Substitutions in a nanobody directed at a helix-turn-helix domain-containing protein

The target was a helix-turn-helix domain-containing protein, modelled with this sequence: MEKYLTSNSVCEMFHISKRTLNRWQEKTPWGVPFPAPAFGSDGGTMKRYLTTEVIAWEEKCQVSEPVKKAI

The starting nanobody, numbered sequentially rather than by an antibody scheme, was: EVQVVESGGGLVQPGGSLRLSCAASGFSSGSTVMGMGWYRQAPGNQHERVAIIMLLGNYNYPDSVKGRFTISRDNAKNTGYLQMNSLKSEDTAVYYCATIILDDDNTLYYYWGQGTQVTVSS

Structure prediction before any mutation:
């Protein structure tokens, strides 16, 4: 995996919209906020996310139970 | 409709090995398989999670199976695997695969298979 992920890459990886990625900055369905961009902004340089931070976020999520169950 | 199907169970002697497979299908194009977990239940007991692996490769095991069980996944096939080595009689249980699906409304769902029997006996 590359050192940095773009917002597009994150959205494609998790099948989410950029609106959802912005909401994930406050909380995700796991209750653990998604990492903030390492640099970049909406009105300037394209946002970049550290891959290591995204992996660490996922590690925190693996200990959670989903709040909803299908069928 | 999401389907989760386990295979690979059976009868094995103590110290033996088995490899379980879990195939997930039928999820919508807006859904992502965020994780796959293996759970087991012996008669009279509650479910125990014995392995989980997430989309980015993070994994976890309880102490009861650590060092003996190995979980992996093939994201291209939406298939997960549980390699069980050094099996003991206390590993006897029905093993269930559960998939963790993030759907396009930002909600998590667990989908369970019907289970595969693992029996460790002389």
């Amino acid at each position: 995996m590359e050192k940095y992920l773009t917002s597009n890459s994150v959205c494609e990886m998790f099948h989410i919209s950029k609106r959802t990625l912005n909401r994930w900055q406050e909380k995700t369905p796991w209750g653990v906020p998604f990492p903030a961009p390492a640099f970049g902004s909406d009105g300037g340089t394209m946002k970049r996310y550290l891959t290591t931070e995204v992996i660490a976020w996922e590690e925190k999520c693996q200990v959670s139970e989903p709040v909803k169950k299908a069928i | 409709e999401v389907q989760v199907v386990e295979s690979g169970g059976g009868l094995v002697q103590p110290g033996g090995s088995l490899r379980l497979s879990c195939a997930a299908s039928g999820f919508s194009s807006g859904s992502t398989v965020m994780g796959m977990g293996w759970y087991r239940q012996a008669p009279g007991n509650q479910h125990e999670r014995v392995a989980i692996i997430m989309l980015l490769g993070n994994y976890n095991y309880p102490d009861s199976v650590k060092g003996r069980f190995t979980i992996s996944r093939d994201n291209a096939k939406n298939t997960g695997y549980l390699q069980m080595n050094s099996l003991k009689s206390e590993d006897t249980a029905v093993y269930y695969c559960a998939t963790i699906i993030l759907d396009d409304d930002n909600t998590l769902y667990y989908y369970w298979g019907q289970g595969t029997q693992v029996t460790v006996s002389s």

All structures and binding outcomes here were computed, and none was measured experimentally.

The first variant, S31Y in CDR1, scored level with the starting design, which remained the parent. Ser31 had only grazed target His15, and the tyrosine variant could not be placed reliably, leaving no evidence that a ring added anything.

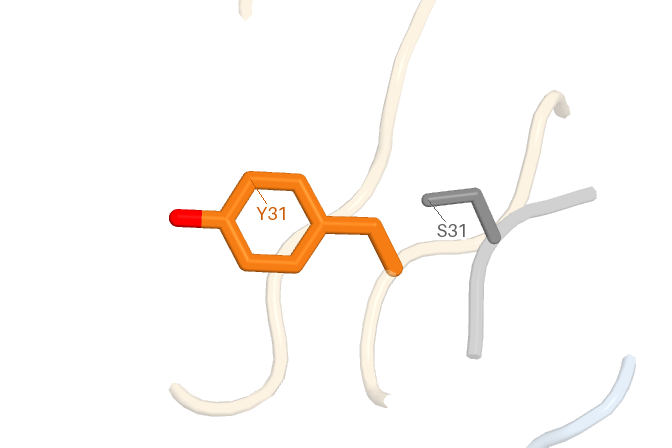
S31Y, with no target residue near enough to draw; close-ups show old side chains in gray, new ones in orange and target residues in blue. Dashes in these pictures mark polar contacts in a single prediction; the text counts only contacts that most of the models share.

M54F/T107S scored below the parent. Met54 in CDR2 had rested against target Glu58 and Gln62, whereas Thr107 in CDR3 had scarcely reached target Lys68. Position 54 seemed the likelier cause, but the pose was uncertain and the two effects could not be separated.

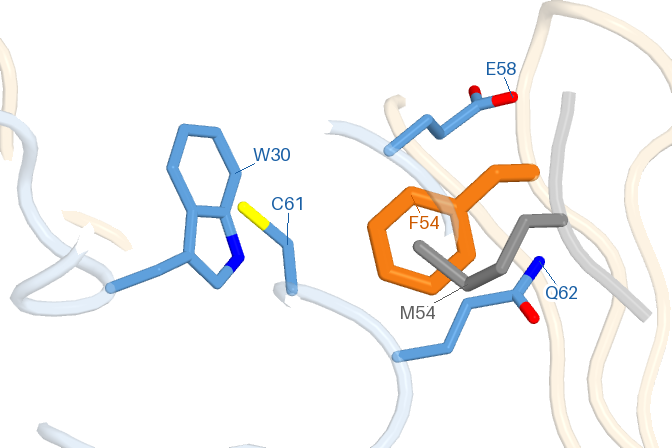
M54F beside target Trp30, Glu58, Cys61 and Gln62.

L55K in CDR2 was predicted to boost binding and was carried forward. Like leucine, lysine lay against target Phe14 and hydrogen-bonded through its backbone to target Glu58. It also contacted target Met13 and bonded to that residue's backbone, suggesting an advantage for a flexible hydrocarbon stem with a polar tip.

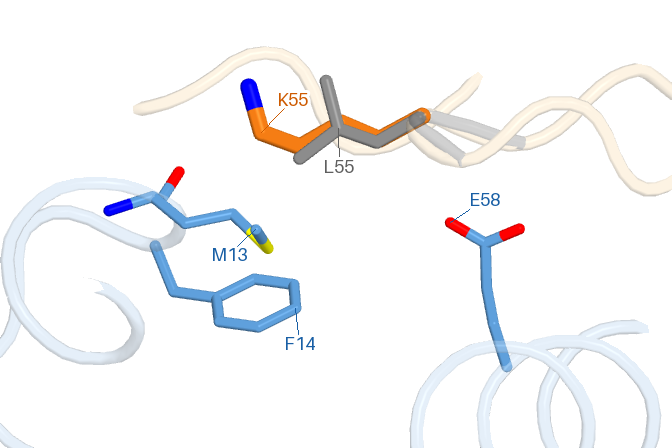
L55K with target Met13, Phe14 and Glu58.

I52Y, also in CDR2, scored far below the parent. Ile52 had packed against target Gln62, but no dependable pose emerged for the larger tyrosine, so the contacts could not explain the loss.

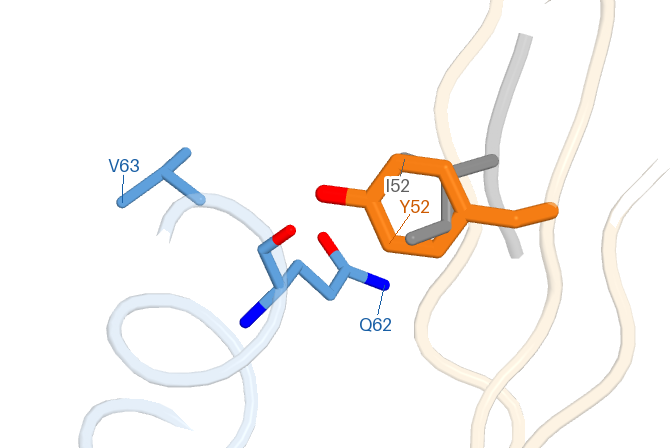
I52Y near target Gln62 and Val63.

The CDR3 substitution I100Q scored above the parent and was retained. Isoleucine had made no consistent target contact, whereas the glutamine amide could hydrogen-bond to target Trp30. Elsewhere, binder Asp105 gained a salt bridge to target Arg23, and the backbone of binder Tyr59 bonded to target Gln62, so the benefit may have been partly indirect.

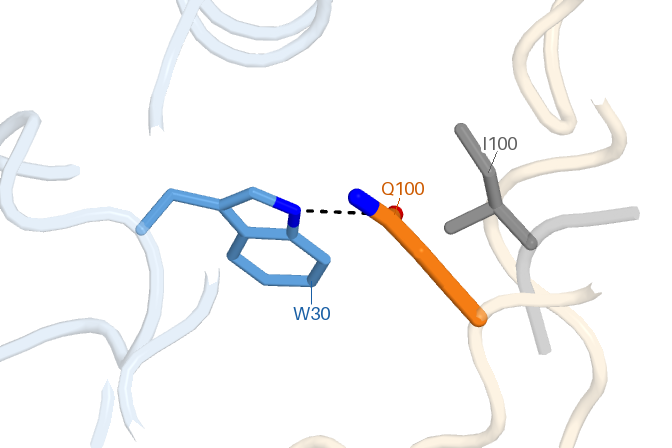
I100Q beside target Trp30.

K55F was predicted to diminish binding sharply. Phenylalanine kept the backbone bond to target Glu58 but leaned on target Met13 instead of Phe14, and binder Asp105 lost its bonds to target Arg23. Although the neighbouring target residues were hydrophobic, a rigid ring apparently fitted less well than lysine.

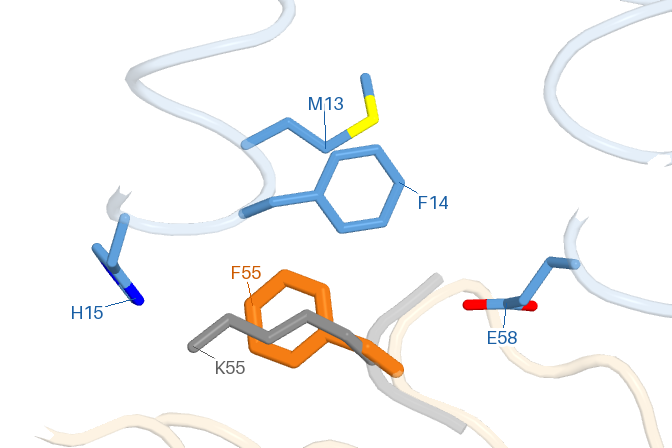
K55F with target Met13, Phe14, His15 and Glu58.

M34L/K55H scored far below the parent. Met34 in CDR1 had spanned target Phe14 and Trp30, with binder Lys55 also touching Phe14. Replacing two flexible chains with a branched one and a ring may have spoiled this fit, but the variant had no trustworthy pose and neither substitution was tested alone.

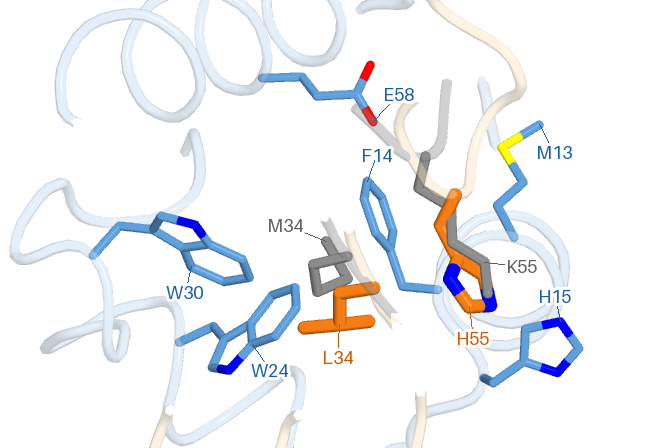
M34L/K55H among target Phe14, Trp24, Trp30 and Glu58.

On its own, M54F was predicted to diminish binding greatly. The ring preserved contact with target Glu58 and Gln62 and reached Cys61. However, binder Leu102 left target Trp24, and binder Tyr110 lost a backbone bond to target Ala70, suggesting that extra bulk in CDR2 was accommodated at the expense of CDR3.

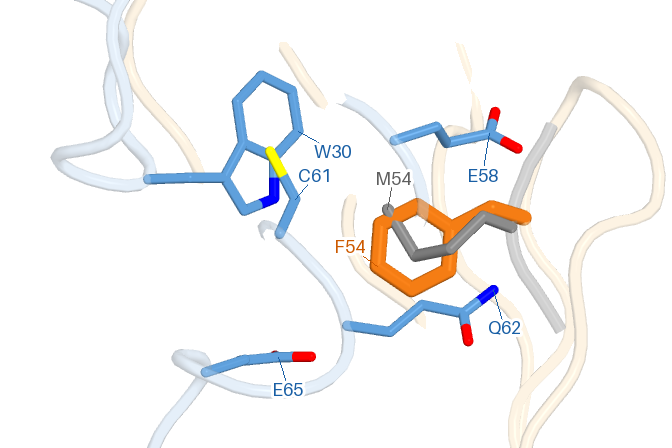
M54F with target Trp30, Glu58, Cys61, Gln62 and Glu65.

The CDR2 pair I52Y/Y59N scored above the parent and replaced it. Tyr52 packed against target Gln62, which isoleucine by then only brushed. Position 59 gave up its backbone bond to that glutamine, while binder Asn60 gained a hydrogen bond to it. Because I52Y alone had fared badly, tyrosine's value seemed to depend on context, whether Asn59, the intervening I100Q or both.

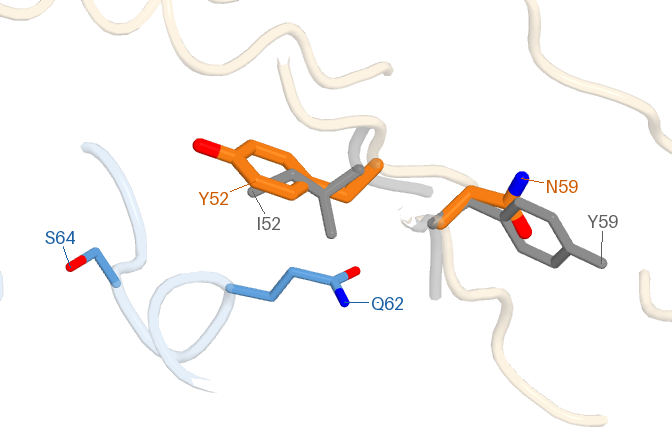
I52Y/Y59N near target Gln62 and Ser64.

With N106Y in CDR3, predicted binding diminished. Asparagine had hydrogen-bonded to target Trp24 while touching Arg23 and Pro29; tyrosine lay against target Ile16 and Thr20 instead. Binder Asp105 also lost its backbone bond to Arg23. The ring was probably too large for the site that the small amide occupied.

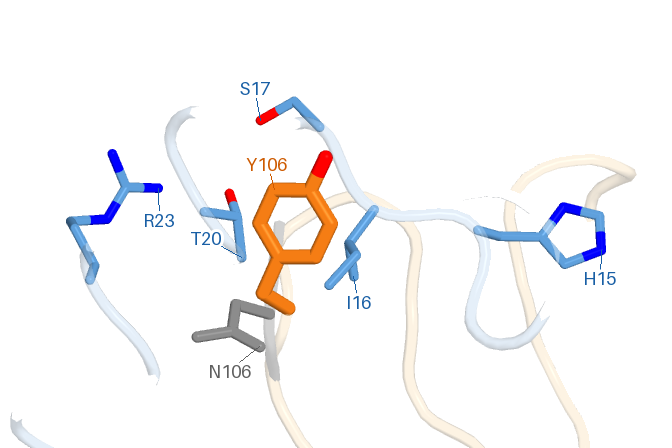
N106Y, with the old binder overlaid on the new pose, near target Ile16, Thr20 and Arg23.

K55R/N58L, both in CDR2, scored far below the parent. Arginine retained lysine's contacts and bonded to the backbone of target Met13. Leucine gained a backbone bond to target Gln62 but could not reproduce asparagine's hydrogen bonds to target Glu58 and the Ile55 backbone. Losing the amide was a plausible cause, though it was not isolated.

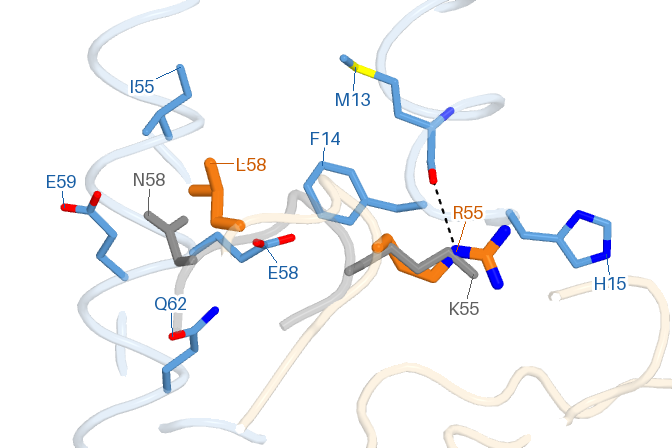
K55R/N58L with target Met13, Phe14, Ile55, Glu58 and Gln62.

Y110E in CDR3 was predicted to boost binding and was kept. Tyrosine had rested on target Pro66, whereas glutamate formed a salt bridge with target Lys68, a likely match for this lysine-rich tail. Binder Met34 and Met54 also gained packing against target Trp24 and Cys61, respectively. The improvement came even though binder Gln100 lost contact with target Trp30.

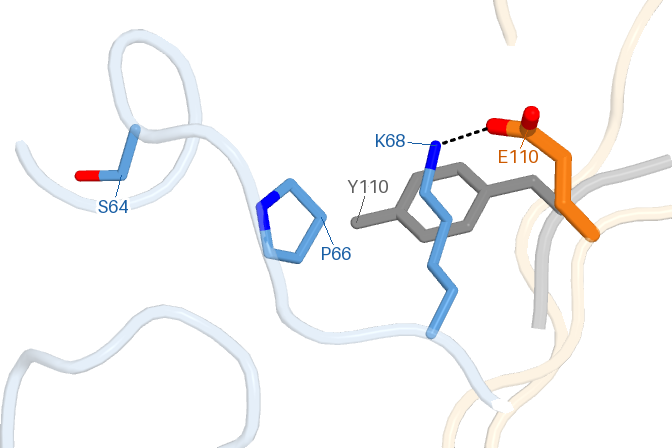
Y110E beside target Ser64, Pro66 and Lys68.

The CDR2 variant L56G/N58K scored far below the new parent. Glycine removed a side chain that had touched target Met13, Phe14, Ile55 and Glu58. Lysine formed a salt bridge with target Glu59 but gave up asparagine's hydrogen bonds to Ile55 and Glu58. Either loss could have outweighed the new charge pair.

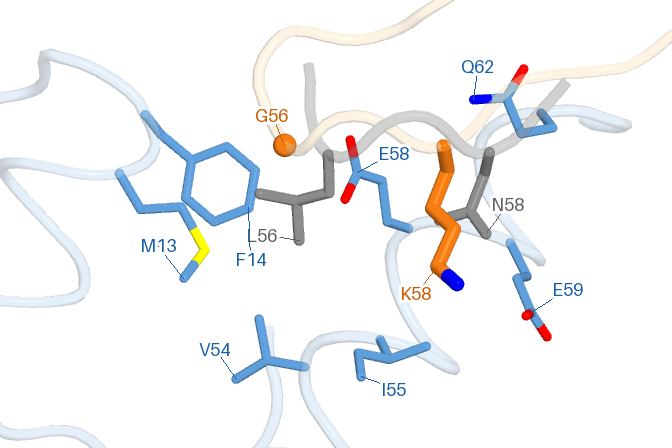
L56G/N58K among target Met13, Phe14, Ile55, Glu58 and Glu59.

D105E in CDR3 left predicted binding essentially unchanged and was not adopted. Both acids made a salt bridge and a backbone bond with target Arg23. The longer glutamate also reached target Arg19, a gain perhaps offset by its greater flexibility.

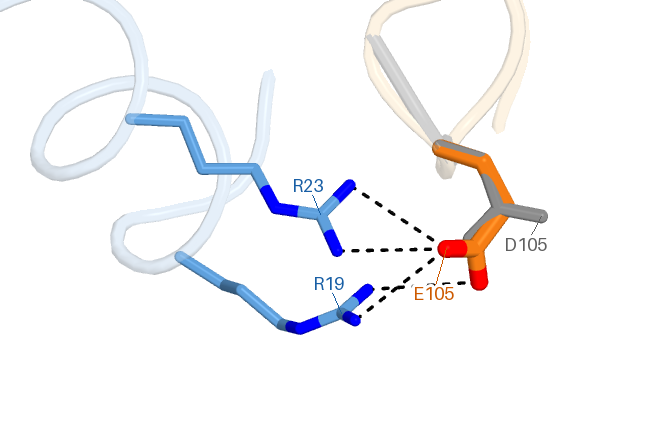
D105E with target Arg19 and Arg23.

N58T/E110Y was predicted to diminish binding. Threonine hydrogen-bonded to target Glu58 and Gln62 but no longer to the Ile55 backbone. Tyrosine exchanged the salt bridge with target Lys68 for contact with Glu65. The reversal at position 110 probably contributed, given the earlier gain there, while threonine's effect remained unresolved.

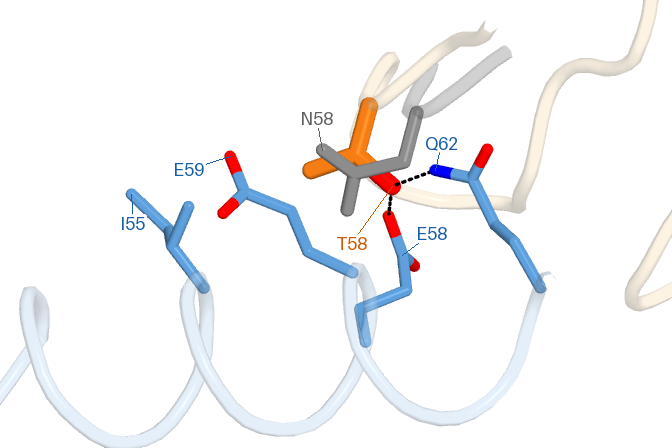
N58T beside target Ile55, Glu58, Glu59 and Gln62.

S31D/D104S, spanning CDR1 and CDR3, scored on a par with the parent and was set aside. Before and after, position 31 only skimmed target His15, and position 104 was similarly marginal near target Thr20 and Arg23. Both sites seemed too peripheral for the relocated charge to matter.

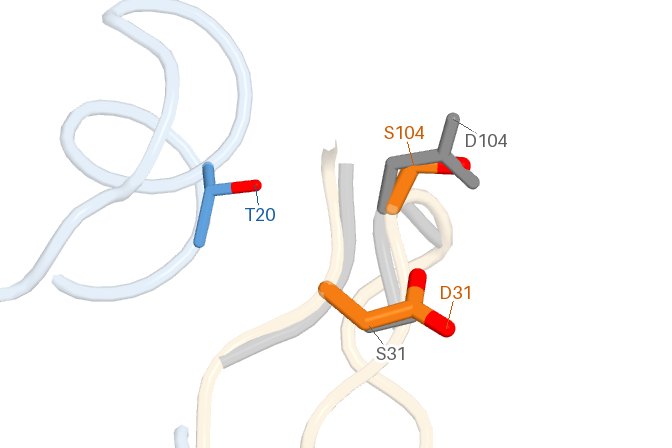
S31D/D104S with target Thr20.

For L108M/Y109E in CDR3, predicted binding diminished steeply. Methionine kept leucine's contacts with target Pro29, Trp30 and Pro66 but not Lys68. Glutamate gained a salt bridge to target Lys69, yet both it and binder Tyr111 lacked the parent's packing against target Ile71. Charge pairing apparently could not replace that coverage of the tail, although neither substitution could be blamed individually.

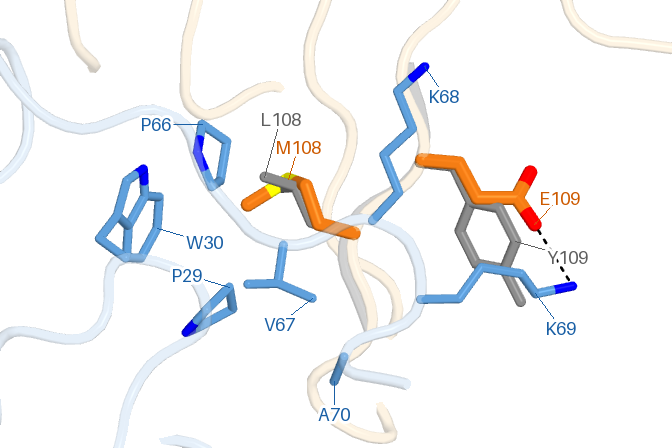
L108M/Y109E among target Pro29, Trp30, Pro66, Lys68 and Lys69.

T32E in CDR1 scored far below the parent. Glutamate still touched target His15 but lost threonine's hydrogen bond to the Phe14 backbone, possibly because a carboxylate cannot donate one as a hydroxyl can. Binder Ser29 also lost its bond to His15, and binder Met34 its contact with Phe14.

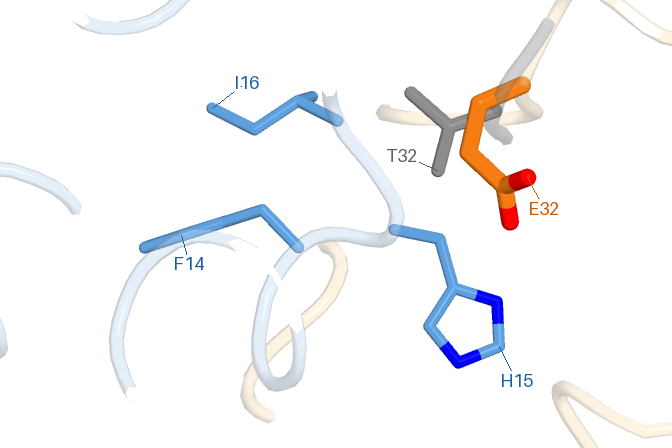
T32E beside target Phe14, His15 and Ile16.

The best design carried I52Y/L55K/Y59N/I100Q/Y110E, scored far above the start and had a confidently predicted interface. Its sequence was: EVQVVESGGGLVQPGGSLRLSCAASGFSSGSTVMGMGWYRQAPGNQHERVAYIMKLGNNNYPDSVKGRFTISRDNAKNTGYLQMNSLKSEDTAVYYCATQILDDDNTLYEYWGQGTQVTVSS

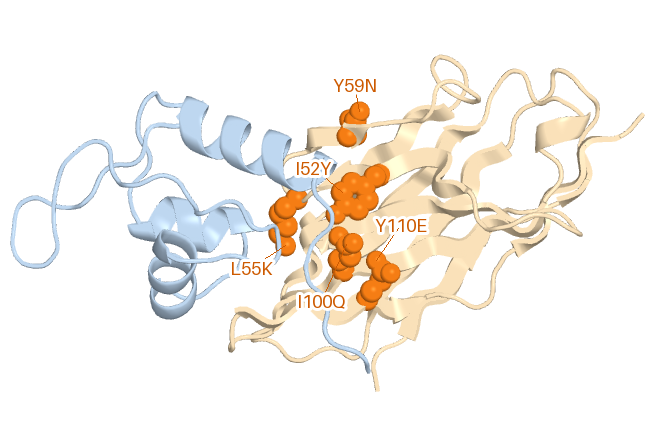
The final complex, with the target in pale blue, the binder in pale orange and side chains that differ from the start as orange spheres.

Overall, the predictions favored close packing secured by well-placed polar groups. Around target Met13, Phe14 and His15, they favored a small hydroxyl at binder position 32, flexible methionine at 34, lysine at 55 and hydrophobic leucine at 56. Along the target helix from Ile55 to Gln62, the preferred binder residues were Met54, the amides Asn58 and Asn60, and Tyr52 when accompanied by Asn59 and Gln100. In CDR3, they favored polar glutamine at 100, an acid at 105 facing target Arg23, a small amide at 106 for target Trp24 and glutamate at 110 for target Lys68, with binder Leu108, Tyr109 and Tyr111 covering the tail. Support for positions 34, 56, 58, 59, 108 and 109 came only from paired substitutions, and for 60 and 111 from contacts alone. The predictions disfavored aromatic rings at 54, 55 and 106, glutamate at 32, and variants that bought a salt bridge by giving up extensive hydrophobic packing.